The target is D,D-heptose 1,7-bisphosphate phosphatase from Bacillales, an enzyme that removes a phosphate from a sugar.

Target sequence: MKAFFLDRDGVINESHHVNRAKDLVLLPGVPEAIRMLGELGYETFVVTNQGGVGLGYMTKRDLERIHRYMKQLIEEGGGKLREIRACIHKPRHGCGCRKPKPGMLLDLIMRYDIDRTQSFMVGDRDVDIEAGQAASVRAVFIGEKAPAGIEPDFVYPSLYEAVKELHNQGILQA

The binder is a nanobody with this starting sequence: EVQLVESGGGLVQAGGSLRLSCVASGISIEDYFMAWYRQPPGNERDWVATILQGRTLYADSVKGRFTVSRDNAKNTLYLQMNSLEPEDTATYYCWDLEEDIWGQGTLVTVSS

The two are predicted to dock like this:
Amino acid sequence: MKAFFLDRDGVINESHHVNRAKDLVLLPGVPEAIRMLGELGYETFVVTNQGGVGLGYMTKRDLERIHRYMKQLIEEGGGKLREIRACIHKPRHGCGCRKPKPGMLLDLIMRYDIDRTQSFMVGDRDVDIEAGQAASVRAVFIGEKAPAGIEPDFVYPSLYEAVKELHNQGILQA
Amino acid sequence: EVQLVESGGGLVQAGGSLRLSCVASGISIEDYFMAWYRQPPGNERDWVATILQGRTLYADSVKGRFTVSRDNAKNTLYLQMNSLEPEDTATYYCWDLEEDIWGQGTLVTVSS
Repeated sequence: MKAFFLDRDGVINESHHVNRAKDLVLLPGVPEAIRMLGELGYETFVVTNQGGVGLGYMTKRDLERIHRYMKQLIEEGGGKLREIRACIHKPRHGCGCRKPKPGMLLDLIMRYDIDRTQSFMVGDRDVDIEAGQAASVRAVFIGEKAPAGIEPDFVYPSLYEAVKELHNQGILQA
Repeated sequence: EVQLVESGGGLVQAGGSLRLSCVASGISIEDYFMAWYRQPPGNERDWVATILQGRTLYADSVKGRFTVSRDNAKNTLYLQMNSLEPEDTATYYCWDLEEDIWGQGTLVTVSS
């Protein structure tokens, strides 16, 4: 199995506080990008730090409602998410799963027997790049330029552009 | 109560070997995602190796030198470390994903 691991905030939805489903606004082209990945034989996962649960800003059930709504919006555009994996611990809890630690990626890789050499981690923060590379998964940074001190494998302005360009360059193989 | 207790750390010369143990209580490690992490002096904890059922994964820096295994009858996770290098110097922790529990750690010092 080959996979795309997507950060949520800043990759799938607008980067702002999302405590309720109605706060979630998809970025342009996201459902189409995920649909294209599915057509190329990739399974798509979400890997997100949601420390607001551990901090008490929302409940675990609130997060579940947000992710159910997000999944519905993506499915309406023809995309499919295989699983959404969230770290709900507060930022300084010391867990093994919160990015930049690779624990969430490793869990998915082990459970689904994912081929890391054919898979990608996509994120808009340094912690996403670090988590992907710690798990030996190629990392795609979403933004205008990579932050100083990290070296992502690829840089693109959006998920849609990343999928389109990686495909055009023959990097995504069916 | 879930507890993880690491042991087997010590001082070893470069090129040497050590075997670390992590004894679990309160869970059966057979069904659990278990991992080794290490914390070099003055640094964050870095992932080393993972085991789930019959599958294992390794960080690139230790692949081919380290082997993670378990003994289900003793409820014990192992890390066999061969061809040790000074950069392997760290406190080694076992971690249980399901309960999000760490052991207290065991110090490995590799001298040149």

The site comprises a target loop containing His89, Cys95, Gly96 and Cys97, and a helix bearing Leu106, Asp107, Met110 and Arg111, followed by Asp113 and Arg116. Numbering is sequential along each chain and follows no antibody scheme. All structures and binding effects described here come from computation rather than experiment.

## Variant 1: Trp95Tyr

In the binder's CDR3, Trp95 rests against target Gly96 and Cys97. With Trp95Tyr, the predicted complex is far looser than with the starting design, the initial baseline. No reliable pose emerges, but the smaller ring may cover this loop less well.

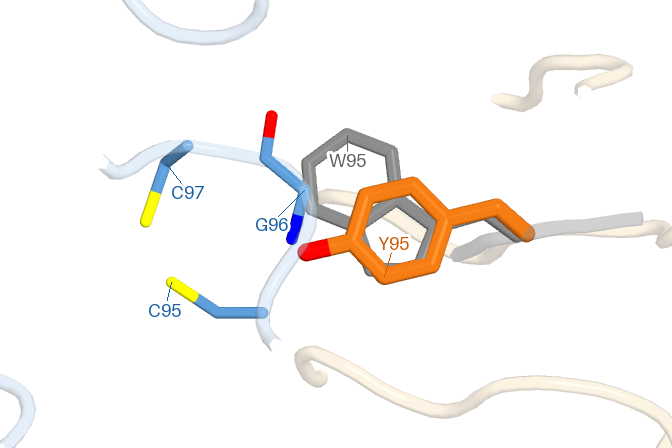
Trp95Tyr overlaid on the baseline pose, with the old side chain gray, the new one orange and target Cys95, Gly96 and Cys97 blue. Dashes in these pictures mark polar contacts in a single prediction; the discussion ignores those that don't recur across predictions.

## Variant 2: Trp95Gln

Trp95Gln puts a flexible amide in place of the same ring over target Gly96 and Cys97. The binder is expected to hold on much more loosely. Its placement is uncertain; plausibly glutamine cannot replace a flat surface lying against glycine's exposed backbone.

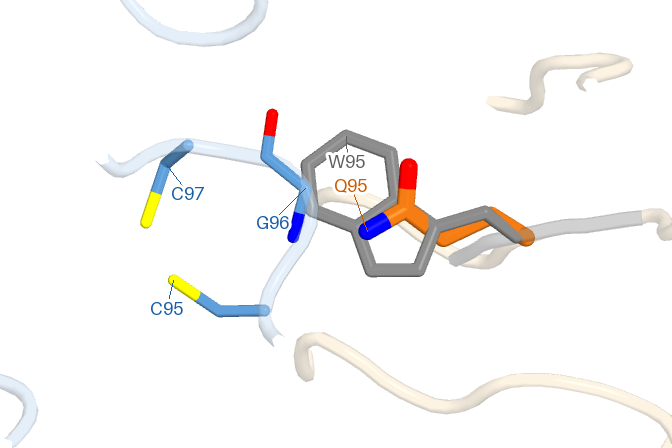
Trp95Gln overlaid on the baseline pose beside target Cys95, Gly96 and Cys97.

## Variant 3: Ile51Leu

Ile51Leu changes a CDR2 residue that only grazes target Met110. Following this mutation, the binder is predicted to bind more weakly. There is no dependable pose, and so marginal a contact does not explain the loss.

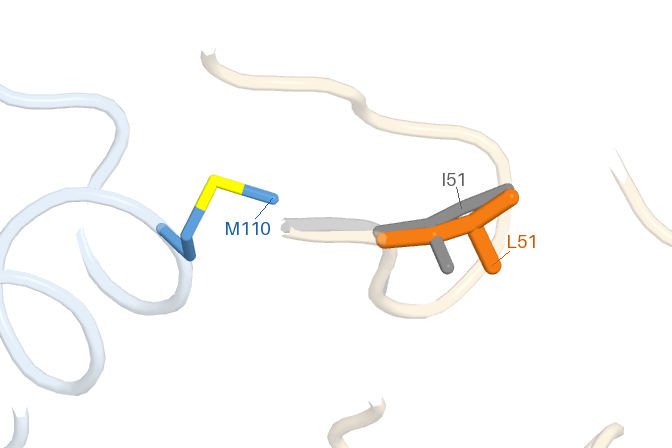
Ile51Leu near target Met110.

## Variant 4: Phe33Ile, Ile51Asp, Arg55Lys

Binder Phe33, in CDR1, meets target Leu106 and Asp107; Ile51 brushes target Met110; and Arg55 lies against Met110 while forming a salt bridge with target Asp113. Together, Phe33Ile, Ile51Asp and Arg55Lys are predicted to make a far looser binder. The pose is unresolved, and no single mutation can be blamed.

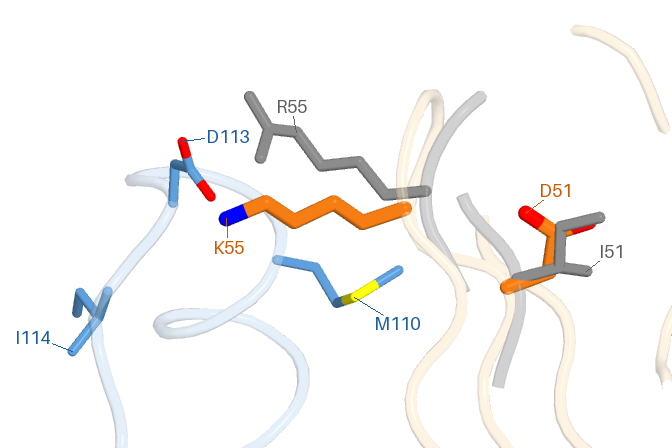
Arg55Lys and Ile51Asp overlaid on the baseline pose, with target Met110, Asp113 and Ile114.

## Variant 5: Trp95Asn

Trp95Asn exchanges the ring covering target Gly96 and Cys97 for a short amide. This variant is expected to lose much of its affinity. It cannot be placed reliably, and with the tyrosine and glutamine results it suggests that the loop needs tryptophan's broad face.

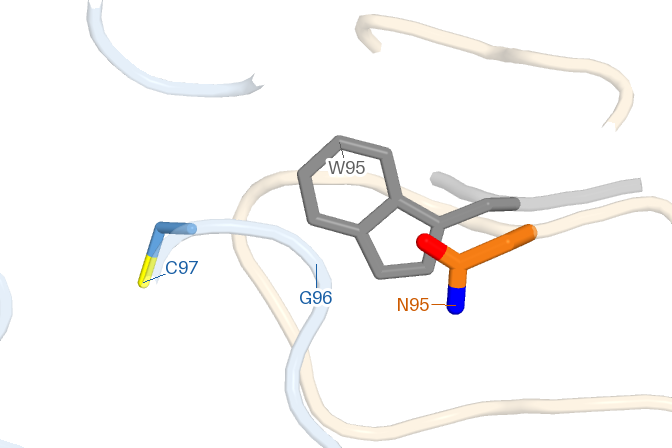
Trp95Asn beside target Gly96 and Cys97.

## Variant 6: Tyr58Asn

Binder Tyr58, in CDR2, makes only glancing contact with target Arg116. On this prediction, Tyr58Asn would strengthen binding, and it becomes the baseline. Asn58 is equally peripheral, but binder Lys63 no longer sits close to Arg116, so the benefit may come indirectly from reduced repulsion between positive charges.

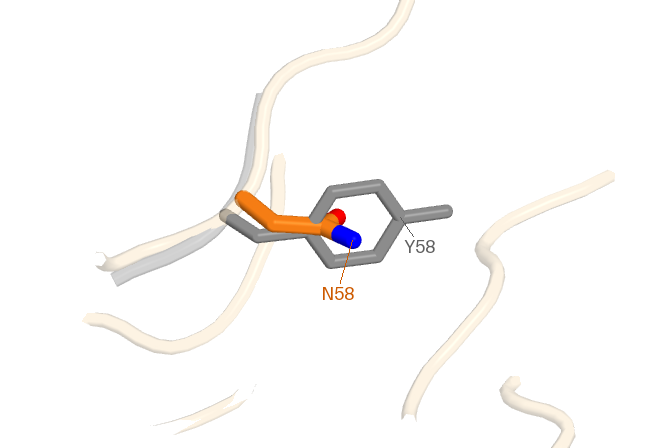
Tyr58Asn, with no target residue close enough to draw.

## Variant 7: Leu52Glu, Arg55Leu, Glu98Gln

In the baseline, binder Leu52 touches target Met110 and Arg111, Arg55 touches target Met110 and Asp113, and CDR3's Glu98 forms a salt bridge with Arg111. The complex bearing Leu52Glu, Arg55Leu and Glu98Gln is computed to be far looser. No trustworthy pose results. A carboxylate beside methionine or the loss of complementary charges could each contribute.

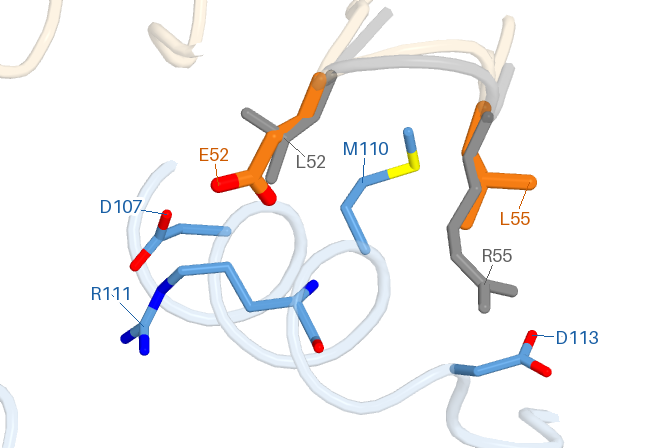
Leu52Glu and Arg55Leu with target Asp107, Met110, Arg111 and Asp113.

## Variant 8: Asp100Asn

Asp100, in CDR3, lies against target His89 and Cys95 and hydrogen-bonds to target His93. After Asp100Asn, the modelled binder holds on more tightly, and the mutation is carried forward. The contacts are unchanged and do not explain the gain, although a neutral amide may cost less to withdraw from water than a carboxylate.

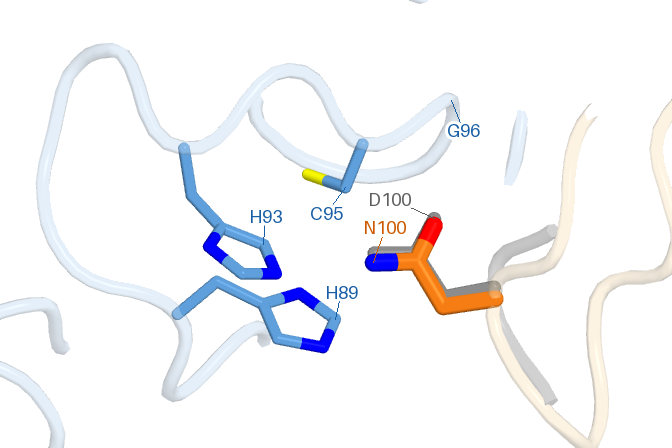
Asp100Asn with target His89, His93, Cys95 and Gly96.

## Variant 9: Tyr32Arg, Arg55Lys, Asn58Glu

Binder Tyr32 and Asn58 have no persistent target contact, whereas Arg55 hydrogen-bonds to the backbone of target Met110 and pairs with Asp113. Following Tyr32Arg, Arg55Lys and Asn58Glu, predicted binding is much stronger, and all three enter the baseline.

Lys55 keeps both polar interactions and also leans on Met110, which gains contact with binder Thr50 and loses it with Phe33. Arg32 and Glu58 find no steady partner. A better fit around the methionine is one possible cause, but the mutations' contributions cannot be separated.

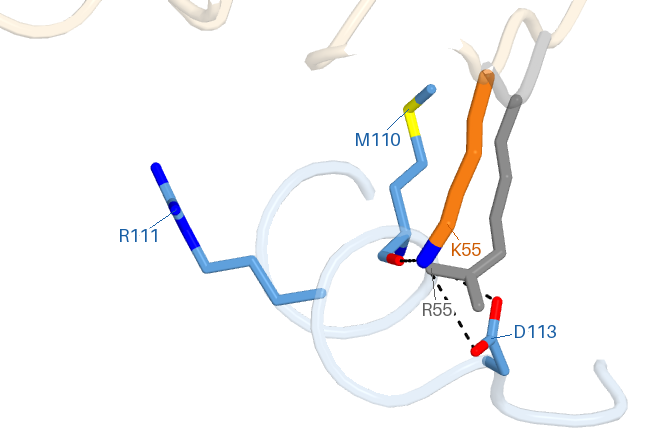
Arg55Lys with target Met110, Arg111 and Asp113.

## Variant 10: Lys55Tyr

Lys55Tyr replaces the binder amine that engages target Asp113 and the Met110 backbone. It is predicted to make a far looser binder than the baseline. Tyr55 still touches Met110, but both polar links disappear, as does binder Leu57's contact with target Arg116. Packing alone seems insufficient here.

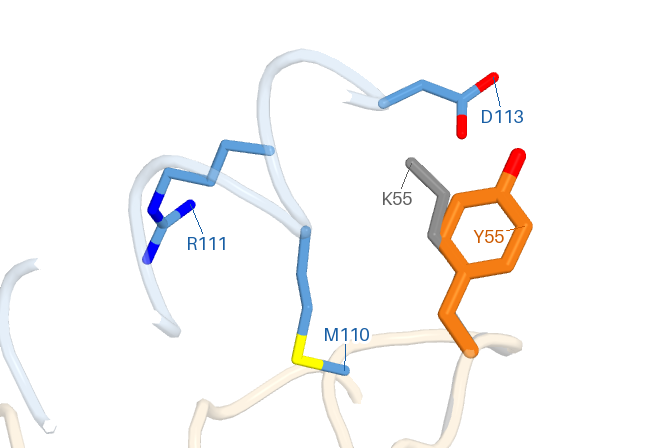
Lys55Tyr with target Met110, Arg111 and Asp113.

## Variant 11: Leu52Ile

Leu52, in CDR2, sits against target Met110 and Arg111. The Leu52Ile variant is expected to lose affinity. Isoleucine touches the same residues, so the contacts leave this unexplained; branching nearer the backbone may fit the helix less comfortably.

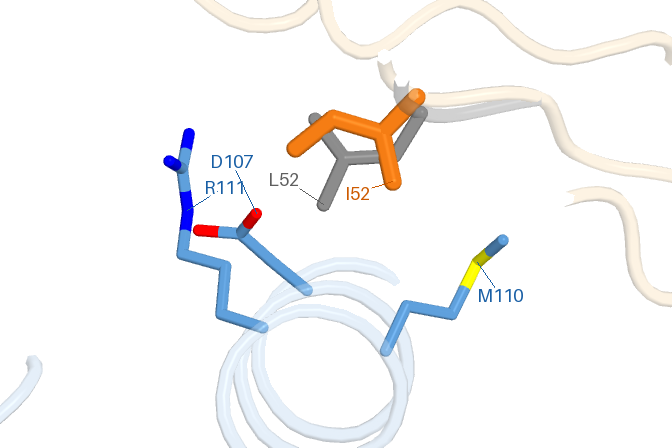
Leu52Ile with target Asp107, Met110 and Arg111.

## Variant 12: Leu57Gly

Binder Leu57 spans target Met110 and Arg116. By this calculation, Leu57Gly would make binding much weaker. Glycine scarcely reaches Met110, and new contacts from binder Phe33 to Met110 and from Asn100 to target His89 do not compensate. Lost hydrophobic cover is the probable cause, perhaps with added backbone flexibility.

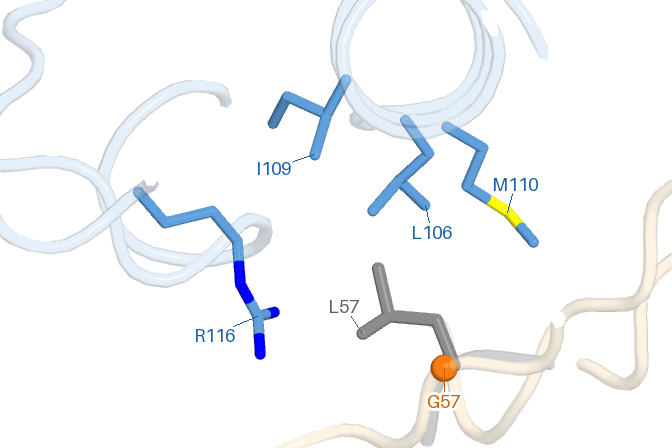
Leu57Gly with target Leu106, Ile109, Met110 and Arg116.

## Variant 13: Phe33Arg

Phe33Arg substitutes a positive side chain for the binder ring lying on target Leu106 and Asp107. The modelled complex is far looser than the baseline's and has no well-defined pose. Arginine could in principle pair with Asp107, but is probably a poor neighbour for nonpolar Leu106.

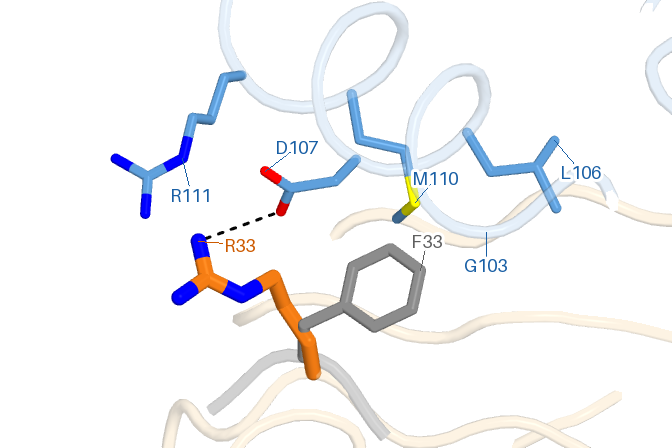
Phe33Arg with target Gly103, Leu106, Asp107, Met110 and Arg111.

## Variant 14: Lys55Met

Lys55Met keeps a long, unbranched binder side chain while removing the amine that meets target Asp113 and the Met110 backbone. After this mutation, the binder is predicted to hold on far more loosely. Met55 retains the packing against Met110 but neither polar interaction, while binder Asn100 gains a hydrogen bond to target His89. As with tyrosine, the missing charged group appears decisive.

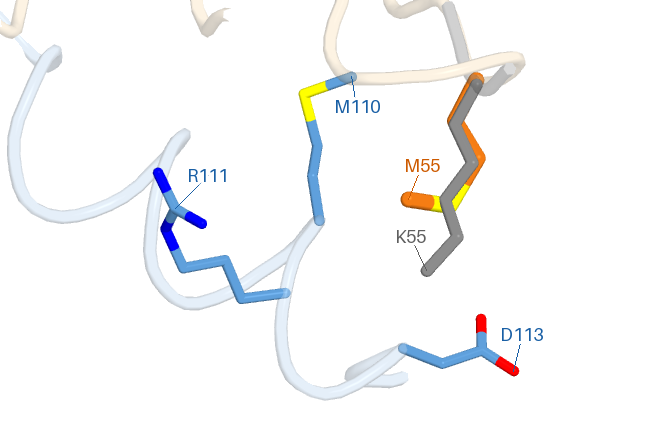
Lys55Met with target Met110, Arg111 and Asp113.

## Variant 15: Asn100Asp

Asn100Asp restores the binder's original charge where asparagine rests on target His89 and Cys95. Following this reversal, computed binding is much weaker. Asp100 hydrogen-bonds to target His89 and His93 and still touches Cys95, but its packing against His89 is lost, as is binder Trp95's against target Cys97. The hydrogen bonds may not repay the cost of partly burying a charge.

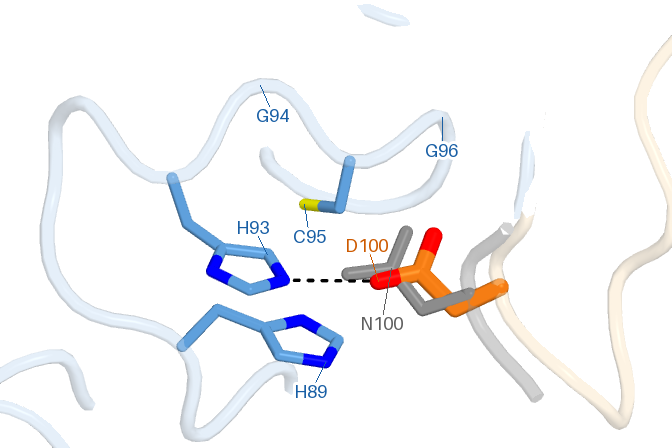
Asn100Asp with target His89, His93, Gly94, Cys95 and Gly96.

## Variant 16: Phe33Ser, Trp95Gln, Asn100Ser

Binder Phe33 covers target Leu106 and Asp107, Trp95 covers target Cys95 through Cys97, and Asn100 meets target His89 and Cys95. Phe33Ser, Trp95Gln and Asn100Ser together are expected to make a far looser binder.

Ser33 hydrogen-bonds to Asp107 but leaves Leu106, Gln95 only skims the loop, and Ser100 keeps just Cys95. Binder Tyr37 loses target Gly96 and Lys101, and Lys55 loses its salt bridge. Binder Glu98 pairs with target Arg111 but approaches the like-charged Asp107. The smaller side chains seem to unsettle the whole interface, though their individual shares are unknown.

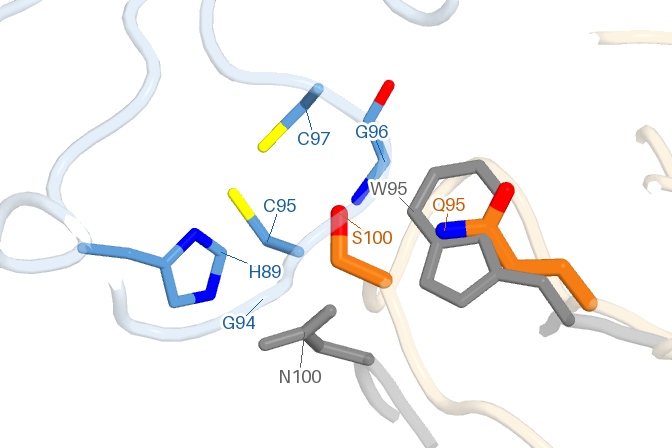
Asn100Ser and Trp95Gln with target His89, Gly94, Cys95, Gly96 and Cys97.

## The resulting design

Variant 9 is the best overall and is predicted to bind far more strongly than the start. It carries Tyr32Arg, Arg55Lys, Tyr58Glu and Asp100Asn, and its interface is modelled with confidence.

Final sequence: EVQLVESGGGLVQAGGSLRLSCVASGISIEDRFMAWYRQPPGNERDWVATILQGKTLEADSVKGRFTVSRDNAKNTLYLQMNSLEPEDTATYYCWDLEENIWGQGTLVTVSS

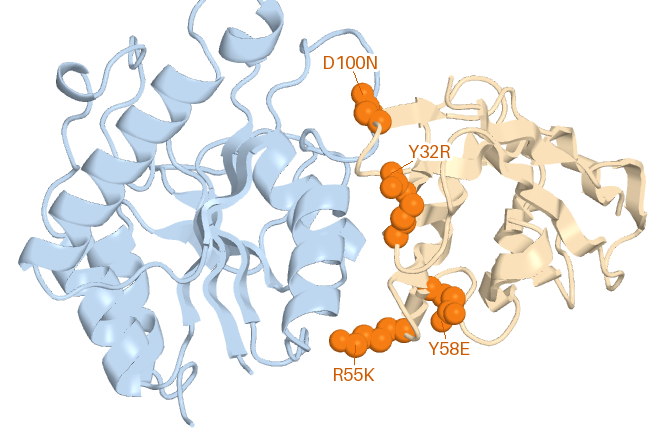
The final complex, with the target pale blue, the binder pale orange and side chains that differ from the start as orange spheres.

At the target loop, the predictions favor a broad tryptophan at binder position 95 and a neutral asparagine at 100. Along the helix, they favor binder Phe33 over target Leu106 and Asp107, and leucines at binder positions 52 and 57 around target Met110. Binder position 55 does best with a positive hydrogen-bond donor, here lysine, reaching target Asp113 and the Met110 backbone. Binder Tyr37, Trp47, Thr50, Asp60, Leu97 and Trp102 complete the modelled interface, though no variant tests them.

The changes to avoid, on these predictions, are shrinking binder residues 95 or 57, placing arginine at 33 or aspartate at 100, and neutralizing 55. Even exchanging leucine and isoleucine at 51 or 52 is expected to cost affinity.